The site on this Nitrospirales ribonuclease VapC posed a problem of mixed chemistry. Its helices and loops presented nonpolar side chains interspersed with acidic ones, so a binder had to cover greasy surface without burying carboxylates that had no partner. The binder was a 116-residue nanobody, numbered sequentially along its chain rather than by an antibody scheme. Nothing was measured in the lab: the structures were computed, and each effect was judged from how the predicted interface was rated.

Target sequence: MPFVLDSSVAMAWVLPDEANPTLDPLCDRLTHEVAVVPPVWPLEIANVLLVAVKRGRLTAKDVRHLVTEIRALPLEIDSISTERVFDETLALAQKYHLTTYDASYLELAKRRGIPLATLDARLRQACLSAKVTFLPA

Starting nanobody: QVQLVESGGGLVRTGGSLRLSCAASGSISGIFRTKWYRQAPGLQREWIATIRSFGSTTYASSVEGRFTGSRENEETVYLYLNNLEPEDTAVYYCEVLNLKQRASYWGQGTQVTVSS

In the starting model, binder F32 in CDR1 lay against target W13, V14, C27 and E69, while binder F54 in CDR2 covered target P16, D62, H65 and L66. Binder R33, R52 and R71 formed salt bridges with target D28, D24 and E69, respectively. Each mutant was built on and compared with the reference, the best design so far, which at first was this one.

Introduced into CDR1, R33Y gave a lower predicted affinity. The arginine's salt bridge to target D28 became a hydrogen bond, with the tyrosine resting against target D28 and T31, and binder L97 also reached T31. The added packing apparently did not make up for the lost charge pair.

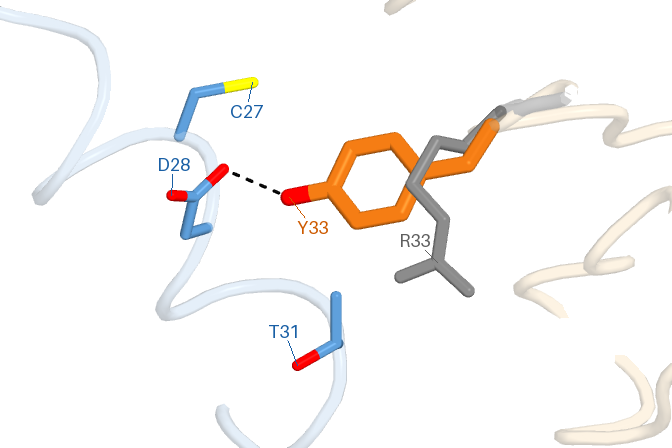
R33Y, with the old binder laid onto the new pose, the old side chain gray, the new one orange and target C27, D28 and T31 blue. Only one of the repeated predictions is pictured each time, with dashes for its possible hydrogen bonds; only those that persist from model to model count as bonds in the text.

With L99V and A103Q in CDR3, the complex was predicted to be less stable. Binder L99 had leaned on target L30, and binder A103 had just grazed target T31. The mutant could not be placed reliably, so shorter reach from valine and crowding by glutamine both remained possible explanations.

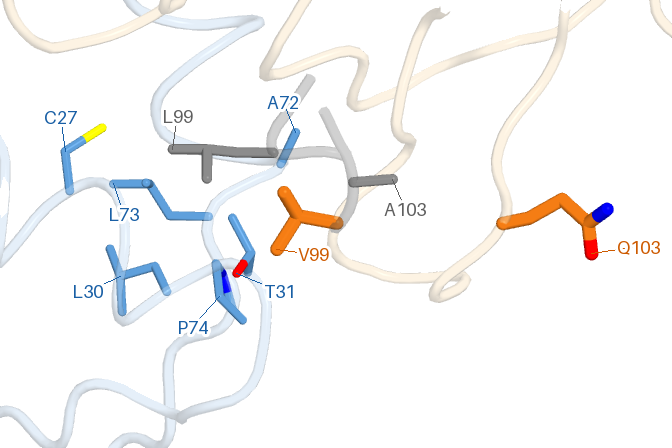
L99V and A103Q near target C27, L30, T31 and P74.

R52Q in CDR2, together with A103G, weakened predicted binding. Where arginine had paired with target D24, the neutral glutamine only brushed target W13 and D24. Glycine kept alanine's marginal contact with target T31, which binder L97 now met too. The lost salt bridge seemed the likelier cause, although the mutations were not tested separately.

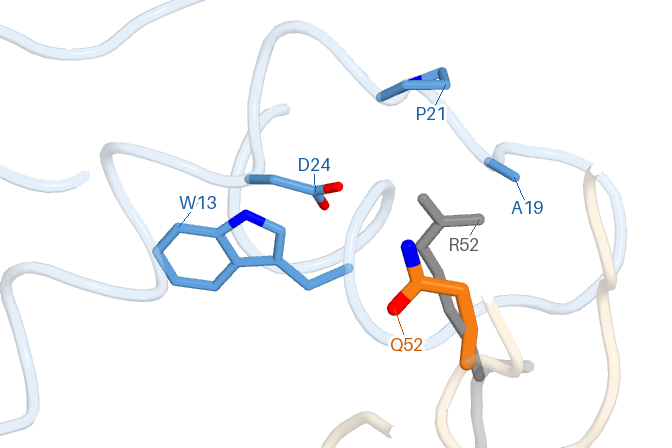
R52Q beside target W13, A19, P21 and D24.

The mutant carrying F32V and T58S performed worse than the reference in the predictions. Binder F32 had covered the patch around target W13 and V14, and binder T58 in CDR2 had rested on target P21. No dependable pose emerged. Valine would be expected to cover less of that patch than a phenyl ring, but its effect was not isolated.

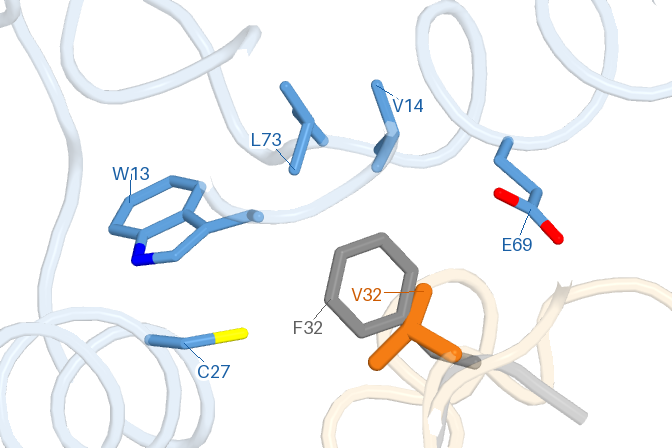
F32V among target W13, V14, C27, E69 and L73.

F32H with R33K was predicted to leave the nanobody far less able to bind. Histidine put a more polar ring at the position facing target W13 and V14, and lysine kept the charge that had paired with target D28 while changing its reach and geometry. Either could have mattered, and the pose was too uncertain to say which.

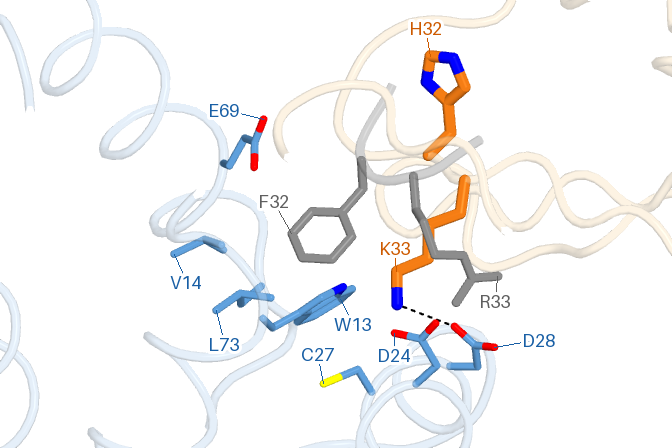
F32H and R33K with target W13, V14, C27, D28 and E69.

With R33F in the binder, predicted affinity was about conserved, and the reference stayed as it was. Phenylalanine gave up the salt bridge to target D28 and settled against target W13, D24 and C27. Binder K35 took over D28, and binder T50 hydrogen-bonded to D24, while binder R71 lost target E69 and binder R102 lost the backbone of target L30. Position 33 could apparently do without a charge when another residue served the aspartate.

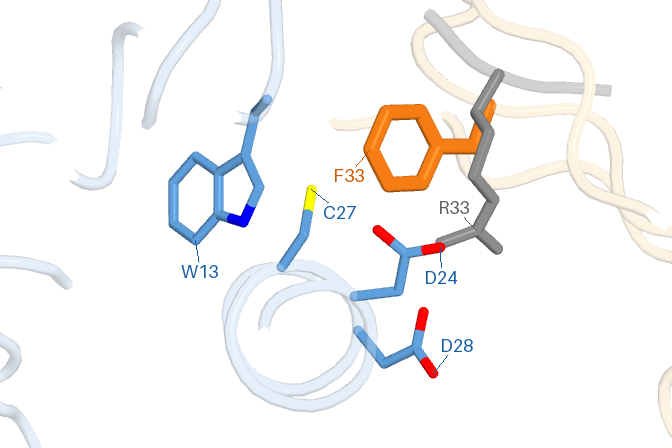
R33F beside target W13, D24, C27 and D28.

Once the binder acquired R33M and R52Y, the modelled complex was more stable, and this mutant became the reference. Methionine lay against target C27, while tyrosine covered target A19 and D24 and hydrogen-bonded to the latter. As with R33F, binder K35 paired with target D28, binder T50 bonded to target D24, and the same links from binder R71 and R102 were lost. Binder R102 also left target T31, and W47 in the binder's framework met target P21. The pair plausibly added packing while keeping both aspartates partnered, though neither mutation could be credited alone.

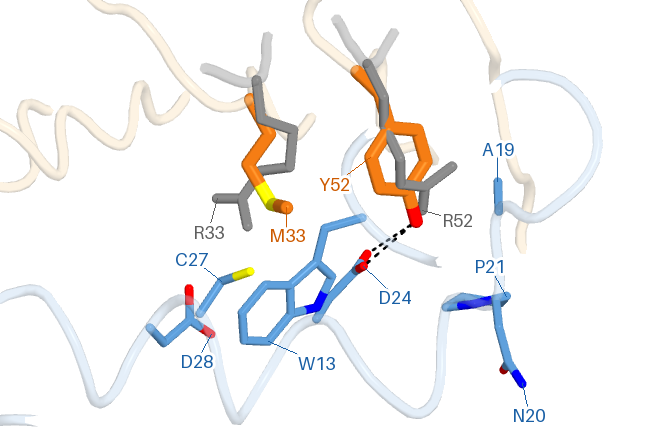
R33M and R52Y with target W13, A19, P21, D24, C27 and D28.

K35R with Y52W greatly weakened predicted binding. Arginine kept the salt bridge to target D28 and added a hydrogen bond to the backbone of target D24. Tryptophan, however, lay against target W13 and C27, abandoning the tyrosine's contacts with target A19 and D24. Binder F54, L97 and L99 each lost some packing too, suggesting that the bulkier pair disturbed the wider fit.

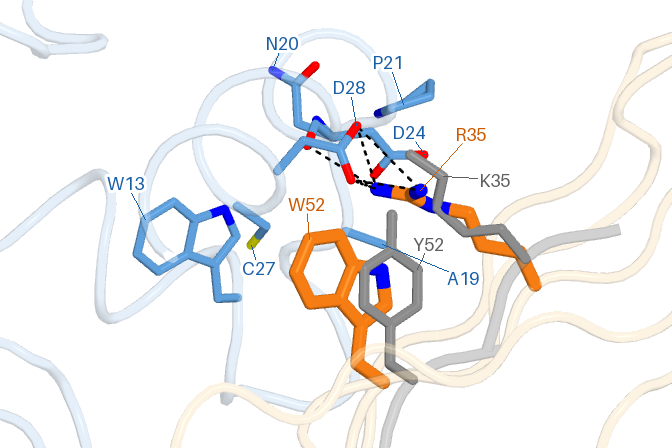
K35R and Y52W with target W13, A19, D24, C27 and D28.

Against the target, the CDR2 mutant with T50K and F54S was computed to perform far worse than the reference. Lysine turned the hydrogen bond with target D24 into a salt bridge, but serine only skimmed target P16, H65 and E69 in place of the ring's broad coverage. Binder M33 also lost its packing against target C27, as did binder Y52 against target D24. A new charge pair seemed a poor exchange for so much surface.

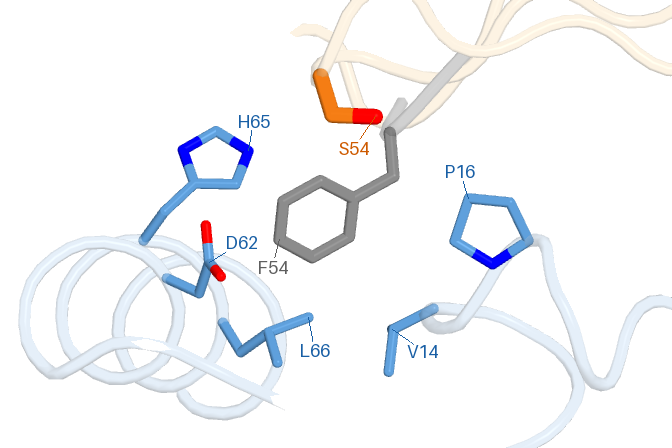
F54S facing target V14, P16, D62, H65 and L66.

T58S alone was expected to leave the nanobody about as able to bind, and it was not carried forward. Serine held on to target P21 but let go of target A19, while binder Y52 gained contact with target W13. The threonine's methyl group thus looked dispensable. That pointed toward F32V in the earlier pairing, although the reference had since changed.

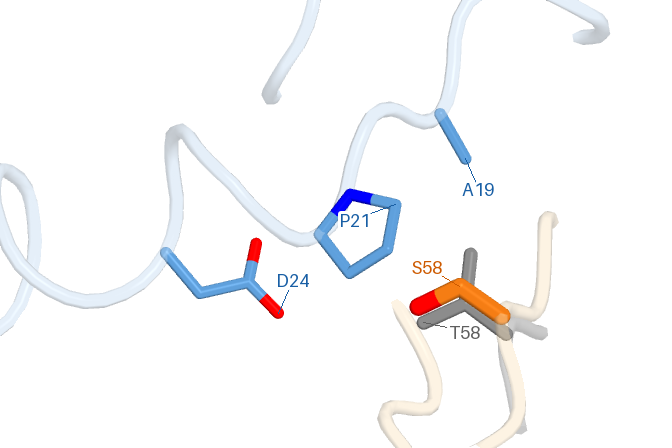
T58S near target A19, P21 and D24.

Introduced into CDR2, S56G gave essentially the same predicted affinity, and the reference was retained. Serine had made only glancing contact with target P16, D17 and A19, so there was probably little to lose. Glycine still grazed P16, and binder R102 regained target T31.

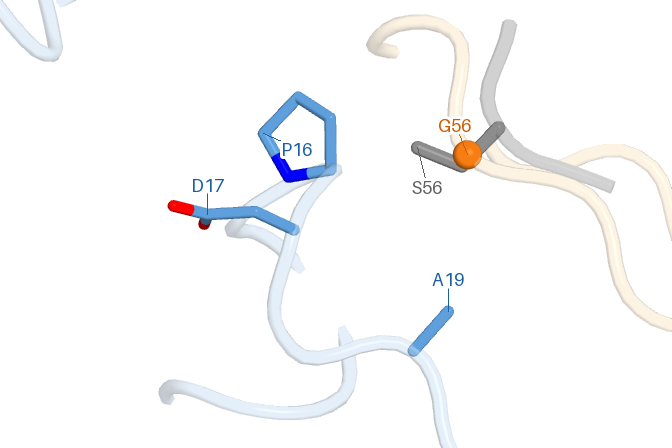
S56G near target P16, D17 and A19.

With T57V in CDR2, the complex was predicted to be more stable, and this mutant became the reference. Neither threonine nor valine made steady contact with the target, but neighbouring binder S56 gained a hydrogen bond to the backbone of target P16. Replacing a hydroxyl with a methyl may have adjusted how the loop sat, an indirect effect that the contacts could only suggest.

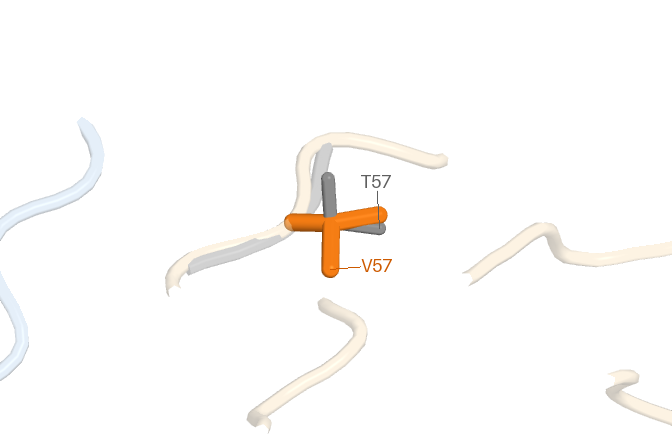
T57V, with no target residue close enough to be drawn.

Y52F sharply weakened modelled binding. The mutation removed only the hydroxyl from a ring that had lain against target A19 and D24, yet the binder could no longer be positioned with confidence. The simplest inference was that the tyrosine's hydrogen bond to D24 mattered, and that a bare ring was a poor neighbour for the carboxylate.

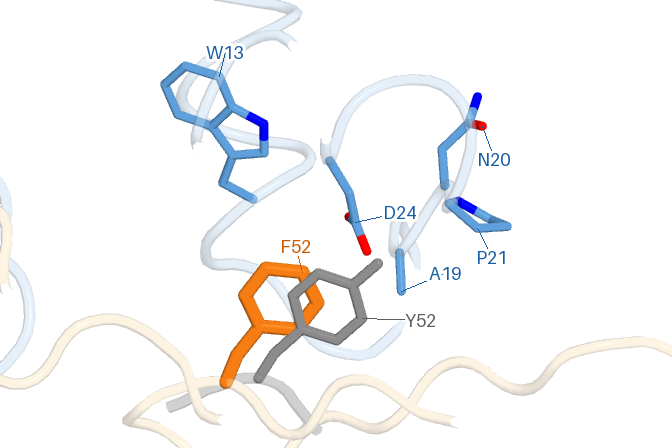
Y52F beside target W13, A19, N20, P21 and D24.

The mutant combining M33L and Y52R fared far worse than the reference in the predictions. Leucine met target T31 instead of C27, and the restored arginine bridged target D24 and D28 but did not cover target A19. Binder L99 gained target P74, whereas binder W47, S53 and F54 lost target P21, E69 and P16, respectively. The salt bridges apparently came with a shifted fit that loosened CDR2.

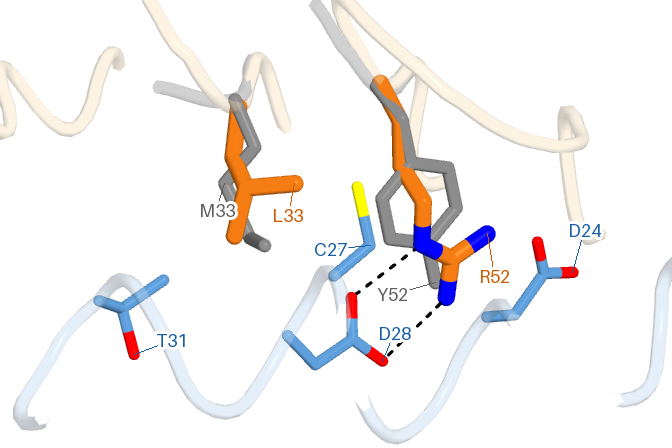
M33L and Y52R, with the old binder laid onto the new pose, beside target D24, C27, D28 and T31.

M33Y was predicted to leave the nanobody much less able to bind. Tyrosine kept contact with target C27, reached target D24 and hydrogen-bonded to target D28. Elsewhere, though, binder S56 lost its bond to the backbone of target P16, and binder L99 came away from target C27 and T31. The rigid ring may have gained its local contacts at the expense of the surrounding loops.

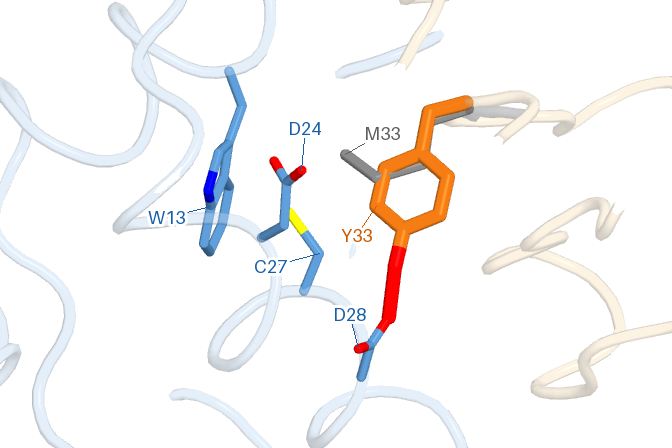
M33Y among target W13, D24, C27 and D28.

Introduced together, S56M and L97T gave a far lower predicted affinity. Binder S56 had bonded to the backbone of target P16, and binder L97 in CDR3 had lain across target C27, D28 and T31. Methionine offered bulk without a hydroxyl, and threonine was shorter and more polar than leucine. Without a trustworthy pose, the loss could not be assigned to either.

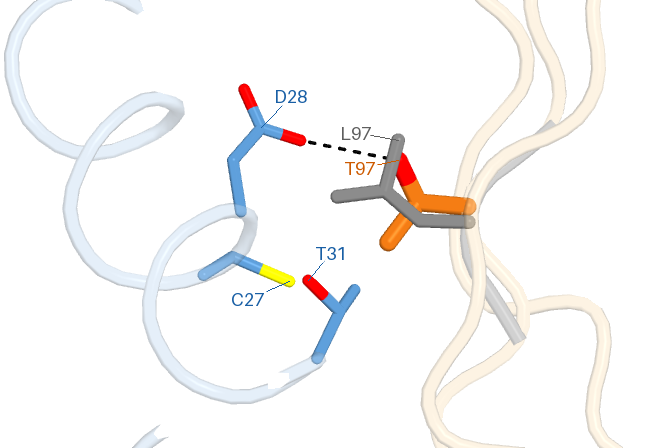
L97T beside target C27, D28 and T31.

Once the binder acquired T58M, the computed complex was far less stable. Methionine touched target A19 and P21 just as threonine had, and binder S56 gained packing against target P16, so the contacts did not explain the result. Since serine had been tolerated earlier, the position may simply have suited a small polar side chain.

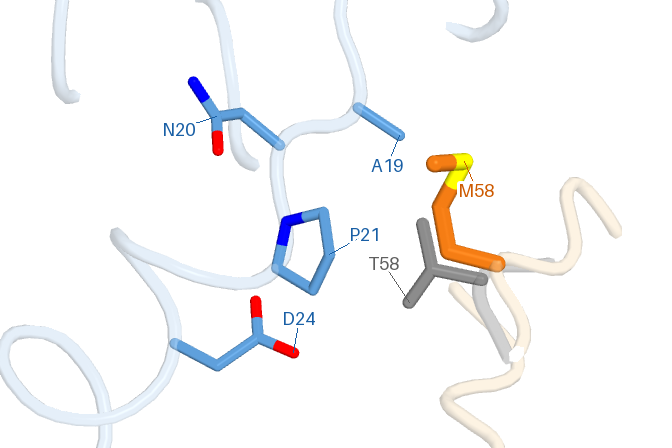
T58M near target A19, N20, P21 and D24.

The best design overall carried R33M, R52Y and T57V. It was predicted to bind far better than the starting nanobody, with moderate confidence in its modelled interface.

Final nanobody: QVQLVESGGGLVRTGGSLRLSCAASGSISGIFMTKWYRQAPGLQREWIATIYSFGSVTYASSVEGRFTGSRENEETVYLYLNNLEPEDTAVYYCEVLNLKQRASYWGQGTQVTVSS

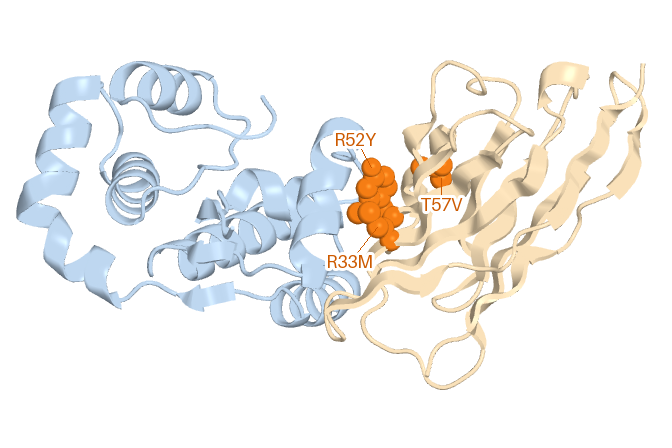
The whole final complex, with the target pale blue, the binder pale orange and the side chains changed by R33M, R52Y and T57V as orange spheres.

Taken together, the predictions favored a binder that covered this target's nonpolar patches while giving its acids polar partners. Phenylalanines at binder positions 32 and 54 covered the patches around target W13 and H65, and leucines at binder 97 and 99 lay along the target helix from C27 to T31. Smaller or more polar replacements at these positions fared worse, although always alongside a second mutation. Among the target's acids, D28 was served by binder K35, E69 by binder S53, and D24 by binder T50 and Y52. The clearest preference was at binder 52, for a ring bearing a hydroxyl.

Around that core, the predictions favored a flexible nonpolar methionine at binder 33, valine at 57 despite its lack of steady target contact, and a small hydroxyl-bearing residue at 58. They argued against tyrosine at 33, phenylalanine at 52 and methionine at 58, and against adding salt bridges to this acidic surface at the cost of the surrounding packing.